Client: Which surface of the target, a bacterial aspartyl-tRNA synthetase, does this 64-residue minibinder cover?

The target sequence is: MVLTGGRLLADHAARAQDGDAPARTGKTIPLADNVGSVTGYPLPRFVSLRSDIVYVRAGPGMRYPVKWVYQRRNYPLEVIQEFDTWRKIRDSDGEEGWVHQSLLSGNRHVLIAGKAPVTILKKPEPDARPVAQMEPGVVAKLNECADNWCDVSASGYHGWVLKTSLWGVYEREESE

The starting binder is: MKKLTLEEFKKLSDILFKEGFDVLAQDENGMIFFIDDDHELRIMSFEEVKEYMKKKKGVDINLN

Folding the sequences together gives this model.
């Protein structure tokens, strides 16, 4: 009964108590080929790390050894499988491992991809006024996407950048 | 509130693992996320973890 308190917008077979629930709801076009049998959320989907130090395991449970450690809160990851309270994630380097769902957030972030700094613009247009340059590997908050552009923010700046300059957003992703 | 370095966090993790717990993460405020031997998710500061382990397992935690 109390479980229905969050029924607004997340009611599509979702588990309200999952830490990795998508922050965005509503009219988003489904980008996933499948949905998670545990959560009902899209698979794959982007999430971010909720904590500064997060262990990644070889399998979905405490019996599996830790493979490595993430040390970057908000670091974007792609959930590709679900099992019980565990999520298999893939990072921008293609490394895969398992993380407990409580350490993941549906709040979206992206990485500045590529090998050169990317200029973020005041408007989602090629000729728009420059706002700042962001280095490869910078983690930025994903504010919204329209067409081939996303508005991102980091270090007190925000602006528009092409999706192809980002890791952590799908090509057909749109925000409403 | 004490925020553990990665080295200290790993030492704490090893201690808790030997007692049948499963350490997951530390957040920006120094809160430790772990699963206890009753399979309950616990979120505690390092000082609270020390008290918890002393009471539950009789273990004195020292990371030095």
């Amino acid at each position: 009964m109390v479980l229905t308190g969050g029924r607004l917008l997340a009611d599509h077979a979702a588990r309200a108590q999952d830490g990795d629930a998508p922050a965005r709801t509503g009219k988003t076009i489904p980008l996933a080929d499948n949905v998670g049998s545990v959560t009902g959320y899209p698979l794959p989907r982007f999430v971010s790390l909720r904590s500064d130090i997060v262990y990644v395991r070889a399998g979905p449970g405490m019996r599996y050894p830790v493979k490595w450690v993430y040390q970057r809160r908000n670091y974007p990851l792609e959930v590709i499988q679900e099992f019980d309270t565990w999520r298999k994630i893939r990072d921008s380097d293609g490394e895969e491992g398992w993380v407990h769902q409580s350490l993941l957030s549906g709040n979206r972030h992206v990485l500045i991809a590529g090998k050169a700094p990317v200029t973020i613009l005041k408007k989602p247009e090629p000729d728009a006024r420059p706002v700042a340059q962001m280095e490869p590997g910078v983690v930025a908050k994903l504010n919204e996407c329209a067409d081939n552009w996303c508005d991102v923010s980091a270090s007190g700046y925000h602006g528009w950048v092409l999706k192809t300059s980002l890791w952590g957003v799908y090509e057909r992703e749109e925000s409403e | 509130m004490k925020k553990l370095t990665l080295e200290e966090f790993k030492k704490l993790s090893d201690i808790l693992f030997k007692e049948g717990f499963d350490v997951l993460a530390q957040d920006e405020n120094g809160m430790i996320f772990f699963i206890d031997d009753d399979h309950e998710l616990r979120i505690m500061s390092f000082e609270e973890v020390k008290e918890y382990m002393k009471k539950k397992k009789g273990v004195d935690i020292n990371l030095n």

Consultant: It covers the target strand around I53 and Y55, plus nearby M62, W86, H100 and L103. The binder's first strand pairs with that strand through backbone hydrogen bonds from L24 and Q26, while its first helix lays L6, F9 and S13 over the target's side chains. All structures and outcomes here are computed predictions, untested by experiment.

Client: What happens with F17K and I35F in the binder?

Consultant: The pair is expected to reduce affinity relative to the baseline, meaning the best design so far. Helix residue F17 grazes target M62, and I35 in the second strand grazes target H100. The variant has no reliable pose, and such faint contacts do not explain the loss.

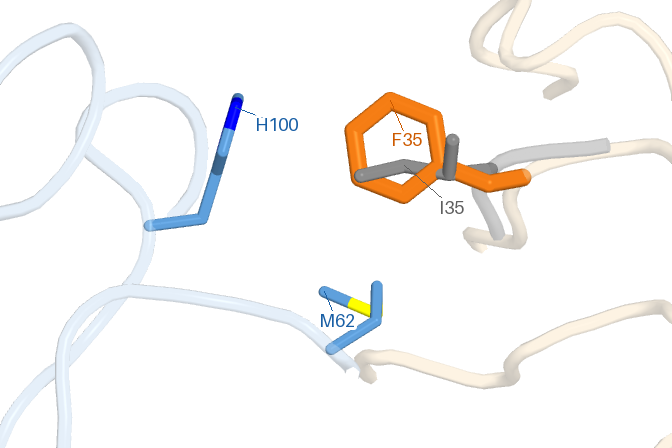
I35F is shown with target M62 and H100, with the old side chain gray, the new one orange and target residues blue. Dashes in these pictures mark polar contacts in a single prediction; the discussion ignores those that don't recur across predictions.

Client: How about L6Y with F17M?

Consultant: These helix changes are expected to hurt badly. Binder L6 rests against target I53 and Q71, and the variant cannot be placed with confidence. Tyrosine may be too bulky there, though F17M could share the blame.

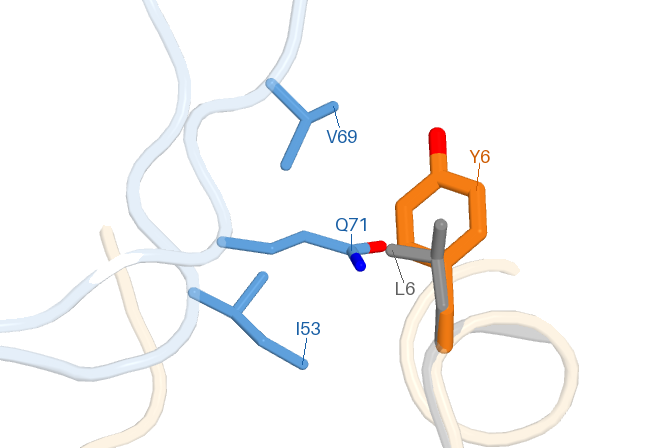
L6Y is overlaid on the earlier pose beside target I53, V69 and Q71.

Client: And F21M alone?

Consultant: It is expected to reduce affinity. F21, in the binder's first strand, only brushes target M62, yet with methionine the pose becomes uncertain. The contacts offer no clear reason.

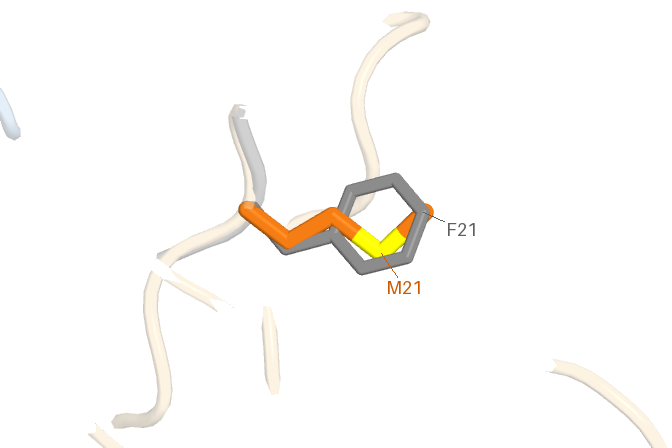
F21M is overlaid on the earlier pose, with no target residue close enough to draw.

Client: What do D27G and L41F do?

Consultant: Together they are expected to hurt. Both sit in binder loops, D27 against target S51 and L41 just reaching target S102. No dependable pose emerges. Glycine might loosen its loop, or phenylalanine might crowd the interface edge.

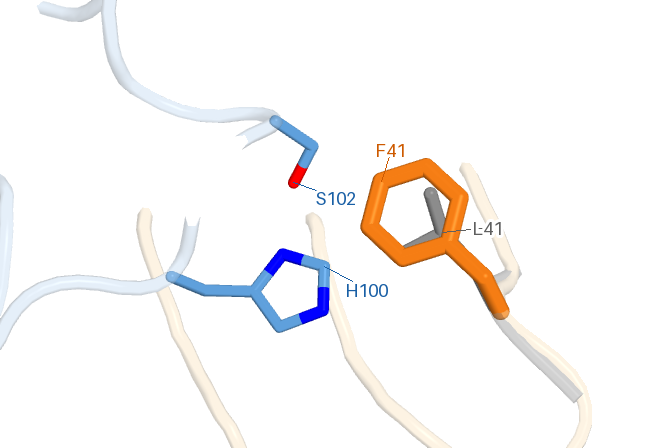
L41F is overlaid on the earlier pose near target H100 and S102.

Client: What about K3L with A25G?

Consultant: This variant is expected to enhance affinity greatly, and it becomes the baseline. Binder loop residue K3 gives up its salt bridge to target D52, and leucine finds no lasting partner. In the first strand, A25 lies against target V54 and L103, whereas glycine only skims them and I53.

Elsewhere, binder D22 gains a hydrogen bond to the backbone of target M62, binder F33 meets target S102, and binder E28 loses a backbone hydrogen bond to target D52. Removing a methyl group may let the strands settle together, but neither change is isolated.

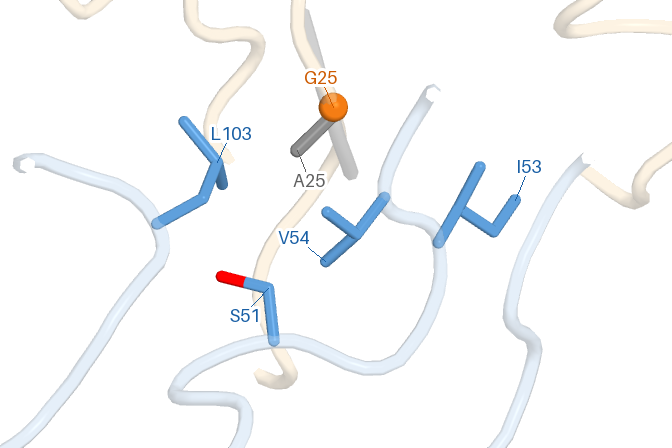
A25G is shown with target S51, I53, V54 and L103.

Client: How does F9Y fare on that baseline?

Consultant: A large reduction in affinity is expected. Binder F9 covers target I53 and Y55, and tyrosine leaves no trustworthy pose. It adds only a hydroxyl, so this snug hydrophobic site probably lacks the room or a hydrogen-bond partner for it.

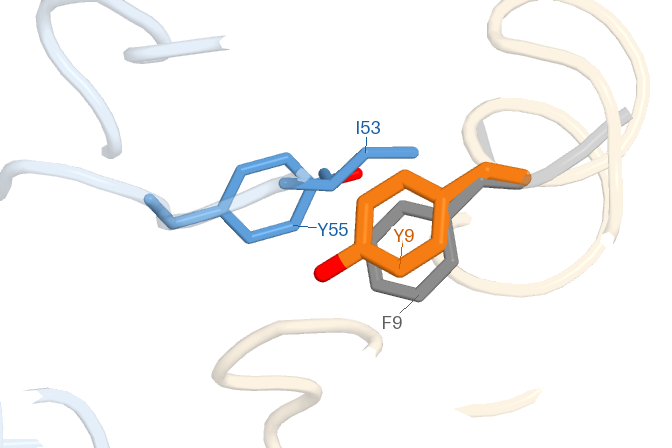
F9Y is overlaid on the earlier pose against target I53 and Y55.

Client: Suppose V23F, D27H and F33Y come together?

Consultant: They are expected to hurt severely. Binder V23 contacts target Y55, binder D27 contacts target S51, and F33 in the second strand covers target S102 and L103. All three side chains grow, so crowding is plausible, but without a reliable pose none can be singled out.

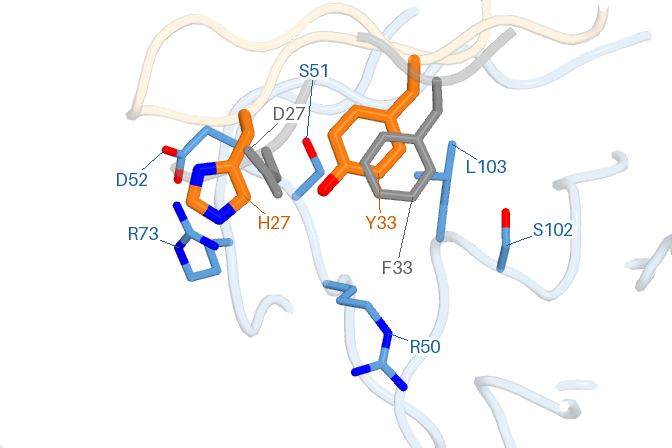
F33Y and D27H are shown with target residues including S51, R73, S102 and L103.

Client: What does D22S do by itself?

Consultant: It is expected to reduce affinity sharply. D22, in the binder's first strand, forms a salt bridge with target R57 and a hydrogen bond to the backbone of target M62. Serine still touches M62 but makes neither bond, probably because it is shorter and uncharged. Binder V23 also leaves target Y55, while binder I35 picks up M62.

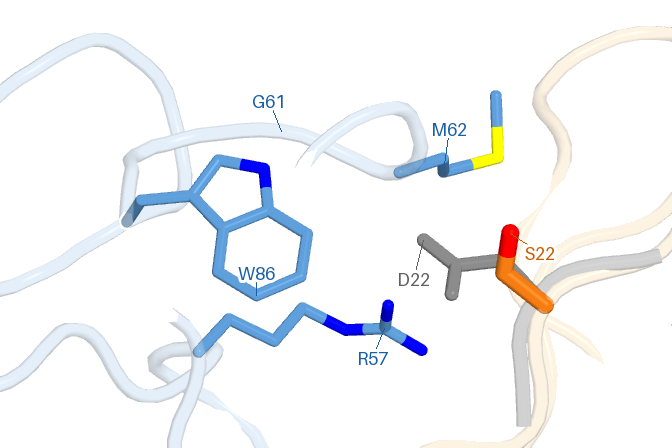
D22S is shown with target R57, G61, M62 and W86.

Client: And L4Y with F33S?

Consultant: That pair is expected to hurt a great deal. Binder loop residue L4 grazes target I53, while tyrosine holds no steady contact. Serine at 33 trades a ring's coverage of target S102 and L103 for a faint touch on L103, and binder D22 loses its hydrogen bond to target M62. Binder E28 regains its bond to target D52, but lost hydrophobic packing may outweigh that, and L4Y may contribute too.

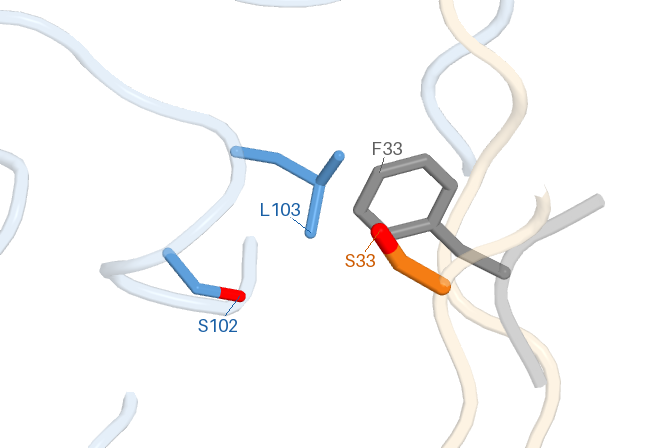
F33S is shown beside target S102 and L103.

Client: What comes of F17K, N29K and H39P?

Consultant: These are expected to help, and all three enter the baseline. Binder F17 by now leans on target Y55, a contact lysine drops, while loop positions 29 and 39 have no stable target contact before or after.

The pose shifts, bringing binder I32, F34 and E40 against target L103, H100 and R7, respectively. Binder D22 loses its bonds to target R57 and M62, and binder E28 packs less against target R73. The benefit may come from this repositioning, with no single change clearly responsible.

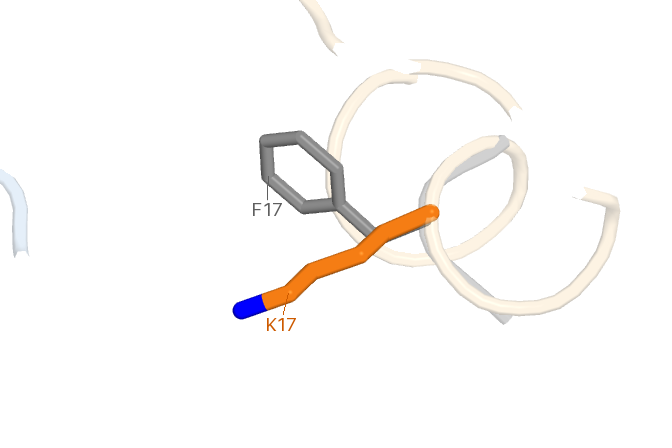
F17K is shown with the old binder overlaid on the new pose and no target residue close enough to draw.

Client: What does F21M do in this setting?

Consultant: Here it is expected to enhance affinity, so it joins the baseline. Neither side chain holds a steady target contact, leaving the gain unexplained. The same change is expected to hurt the starting design, so its effect appears to depend on the surrounding sequence or pose.

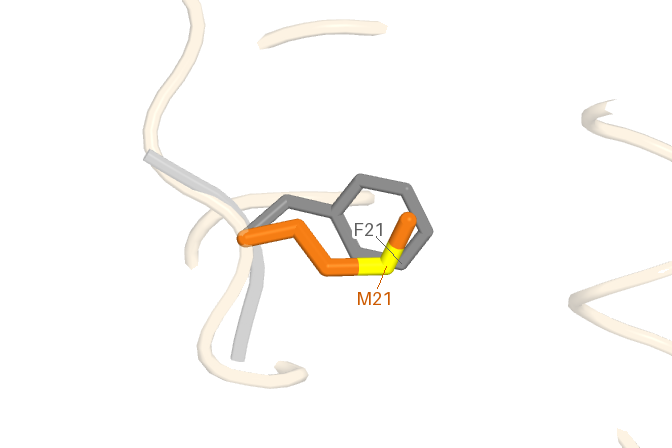
F21M is shown with no target residue near enough to draw.

Client: How about F9V, D27R and I43Y?

Consultant: Expected affinity falls steeply, with no reliable pose. In the baseline, binder D27 forms a salt bridge with target R15, and I43 in the third strand brushes target H12 and R15. Arginine could repel R15, and valine at 9 would probably cover less of target I53 and Y55, but the effects cannot be separated.

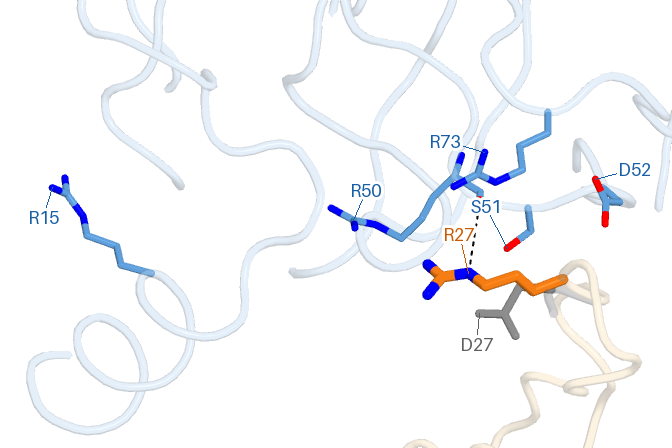
D27R is shown with target R15, R50, S51, D52 and R73.

Client: And E40N alone?

Consultant: It is expected to hurt greatly. In the current baseline this binder loop position has no lasting target contact, and asparagine makes none either. Yet the pose shifts: binder V23 slips off target Y55, and binder L24 and F34 leave target M62. Binder E28 gains contacts with target D52 and R73, as does binder F33 with target L103, apparently without compensating. The effect seems indirect.

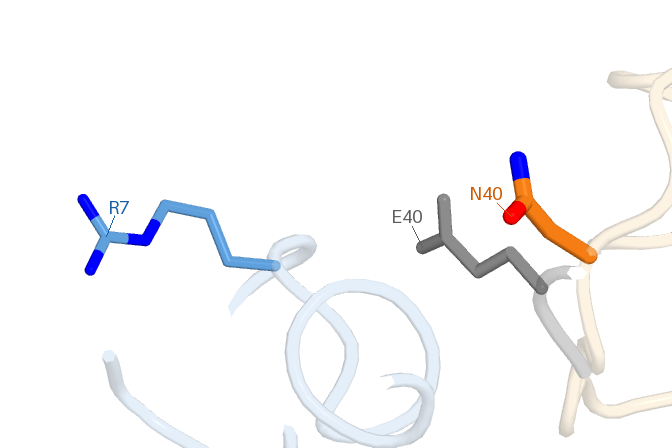
E40N is shown with target R7.

Client: What about K10N with S13T?

Consultant: These helix changes are expected to reduce affinity markedly. Binder K10 skims target Y55 and V69, whereas asparagine hydrogen-bonds to Y55. Threonine at 13 keeps serine's hydrogen bond and packing with Y55. The contacts do not account for the loss, and an extra hydrogen bond evidently guarantees nothing.

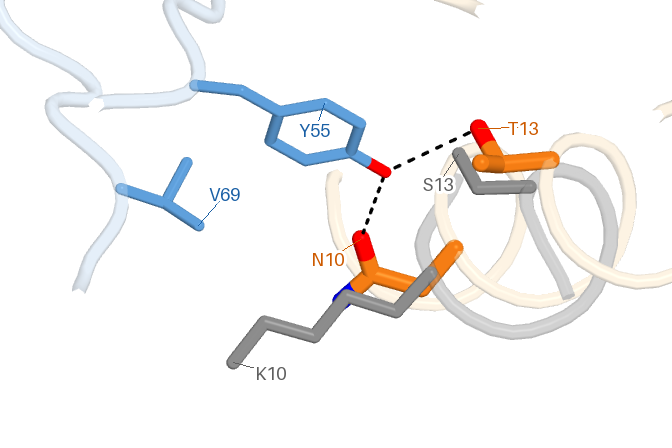
S13T and K10N are shown with target Y55 and V69.

Client: How do D22I and I43E fare?

Consultant: They are expected to hurt badly. Binder D22 rests on target M62, and binder I43 lightly touches target H12 and R15. The variant cannot be confidently placed. Losing negative charge near target R57 could matter, as with D22S, although this baseline lacks that salt bridge and I43E may also be responsible.

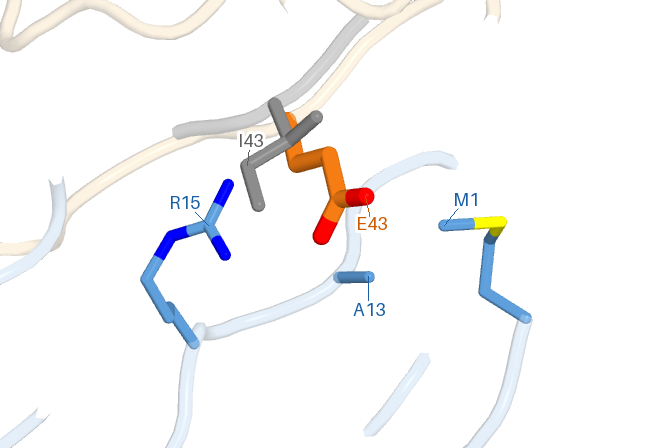
I43E is overlaid on the earlier pose near target M1, A13 and R15.

Client: What of S13A, E28V and L41R?

Consultant: A large loss of affinity is expected, and the pose is uncertain. Alanine lacks the hydroxyl that binder S13 offers target Y55, and valine cannot keep binder E28's salt bridge to target R73. Arginine adds charge where binder L41 grazes target S102. Any of these could contribute.

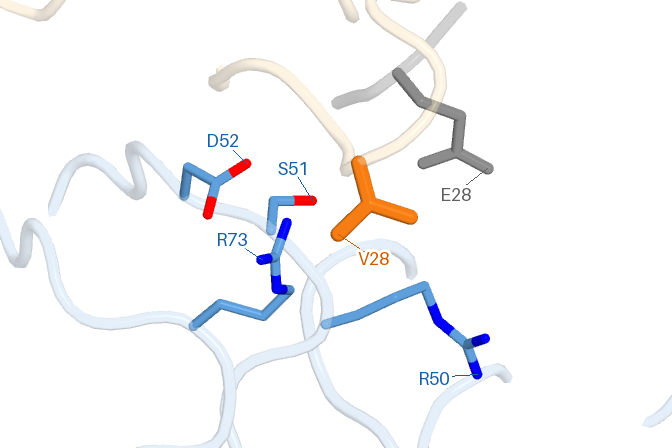
E28V is shown with target R50, S51, D52 and R73.

Client: And L6Q with D27K?

Consultant: This pair is expected to reduce affinity greatly, with no dependable pose. Glutamine puts a polar group where binder L6 meets target I53 and Q71, and lysine reverses the charge facing target R15. Both are plausible causes.

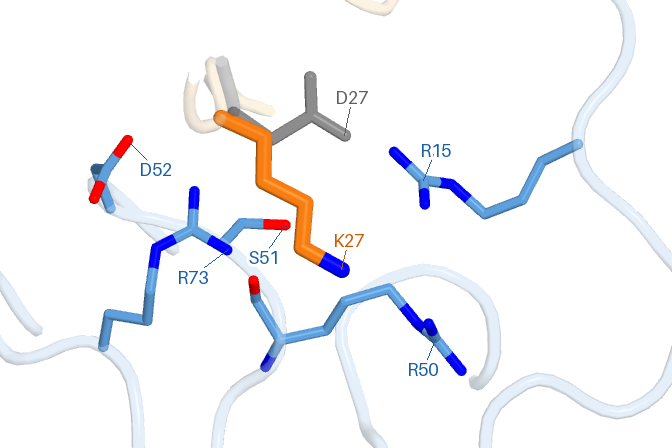
D27K is overlaid on the earlier pose with target R15, R50, S51, D52 and R73.

Client: Which design comes out best overall?

Consultant: The one carrying K3L, F17K, F21M, A25G, N29K and H39P. Its predicted interface is confident, and it is expected to bind far more strongly than the starting design.

Its sequence is: MKLLTLEEFKKLSDILKKEGMDVLGQDEKGMIFFIDDDPELRIMSFEEVKEYMKKKKGVDINLN

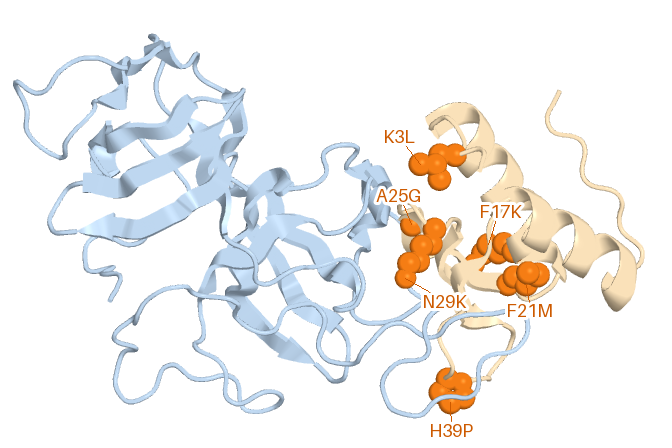
The final complex has the target in pale blue and the binder in pale orange, with side chains that differ from the start as orange spheres.

Client: So what does this target want from a binder?

Consultant: The predictions favor a binder strand paired with target D52, I53 and Y55 through the backbones of L24 and Q26. Glycine between those two is favored, at least alongside K3L. Hydrophobic side chains surround the pairing: binder V23 on target Y55, and binder L24, I32 and F34 across the target patch of M62, W86, H100 and L103.

On the helix, they favor leucine at 6 and phenylalanine at 9 over target I53, with serine at 13 bonding to target Y55. Acidic residues at 27 and 28 suit target R15 and R73. Binder D22 and E40 also look worth keeping, even without salt bridges in the final pose.

The clearest changes to avoid are F9Y, D22S and E40N, each expected to hurt greatly on its own. With less certainty, since they come in combinations, the predictions also disfavor bulky or polar residues at 6, positive charge at 27 and replacing F33. Positions without steady target contacts can still matter, so each needs judging in the current design.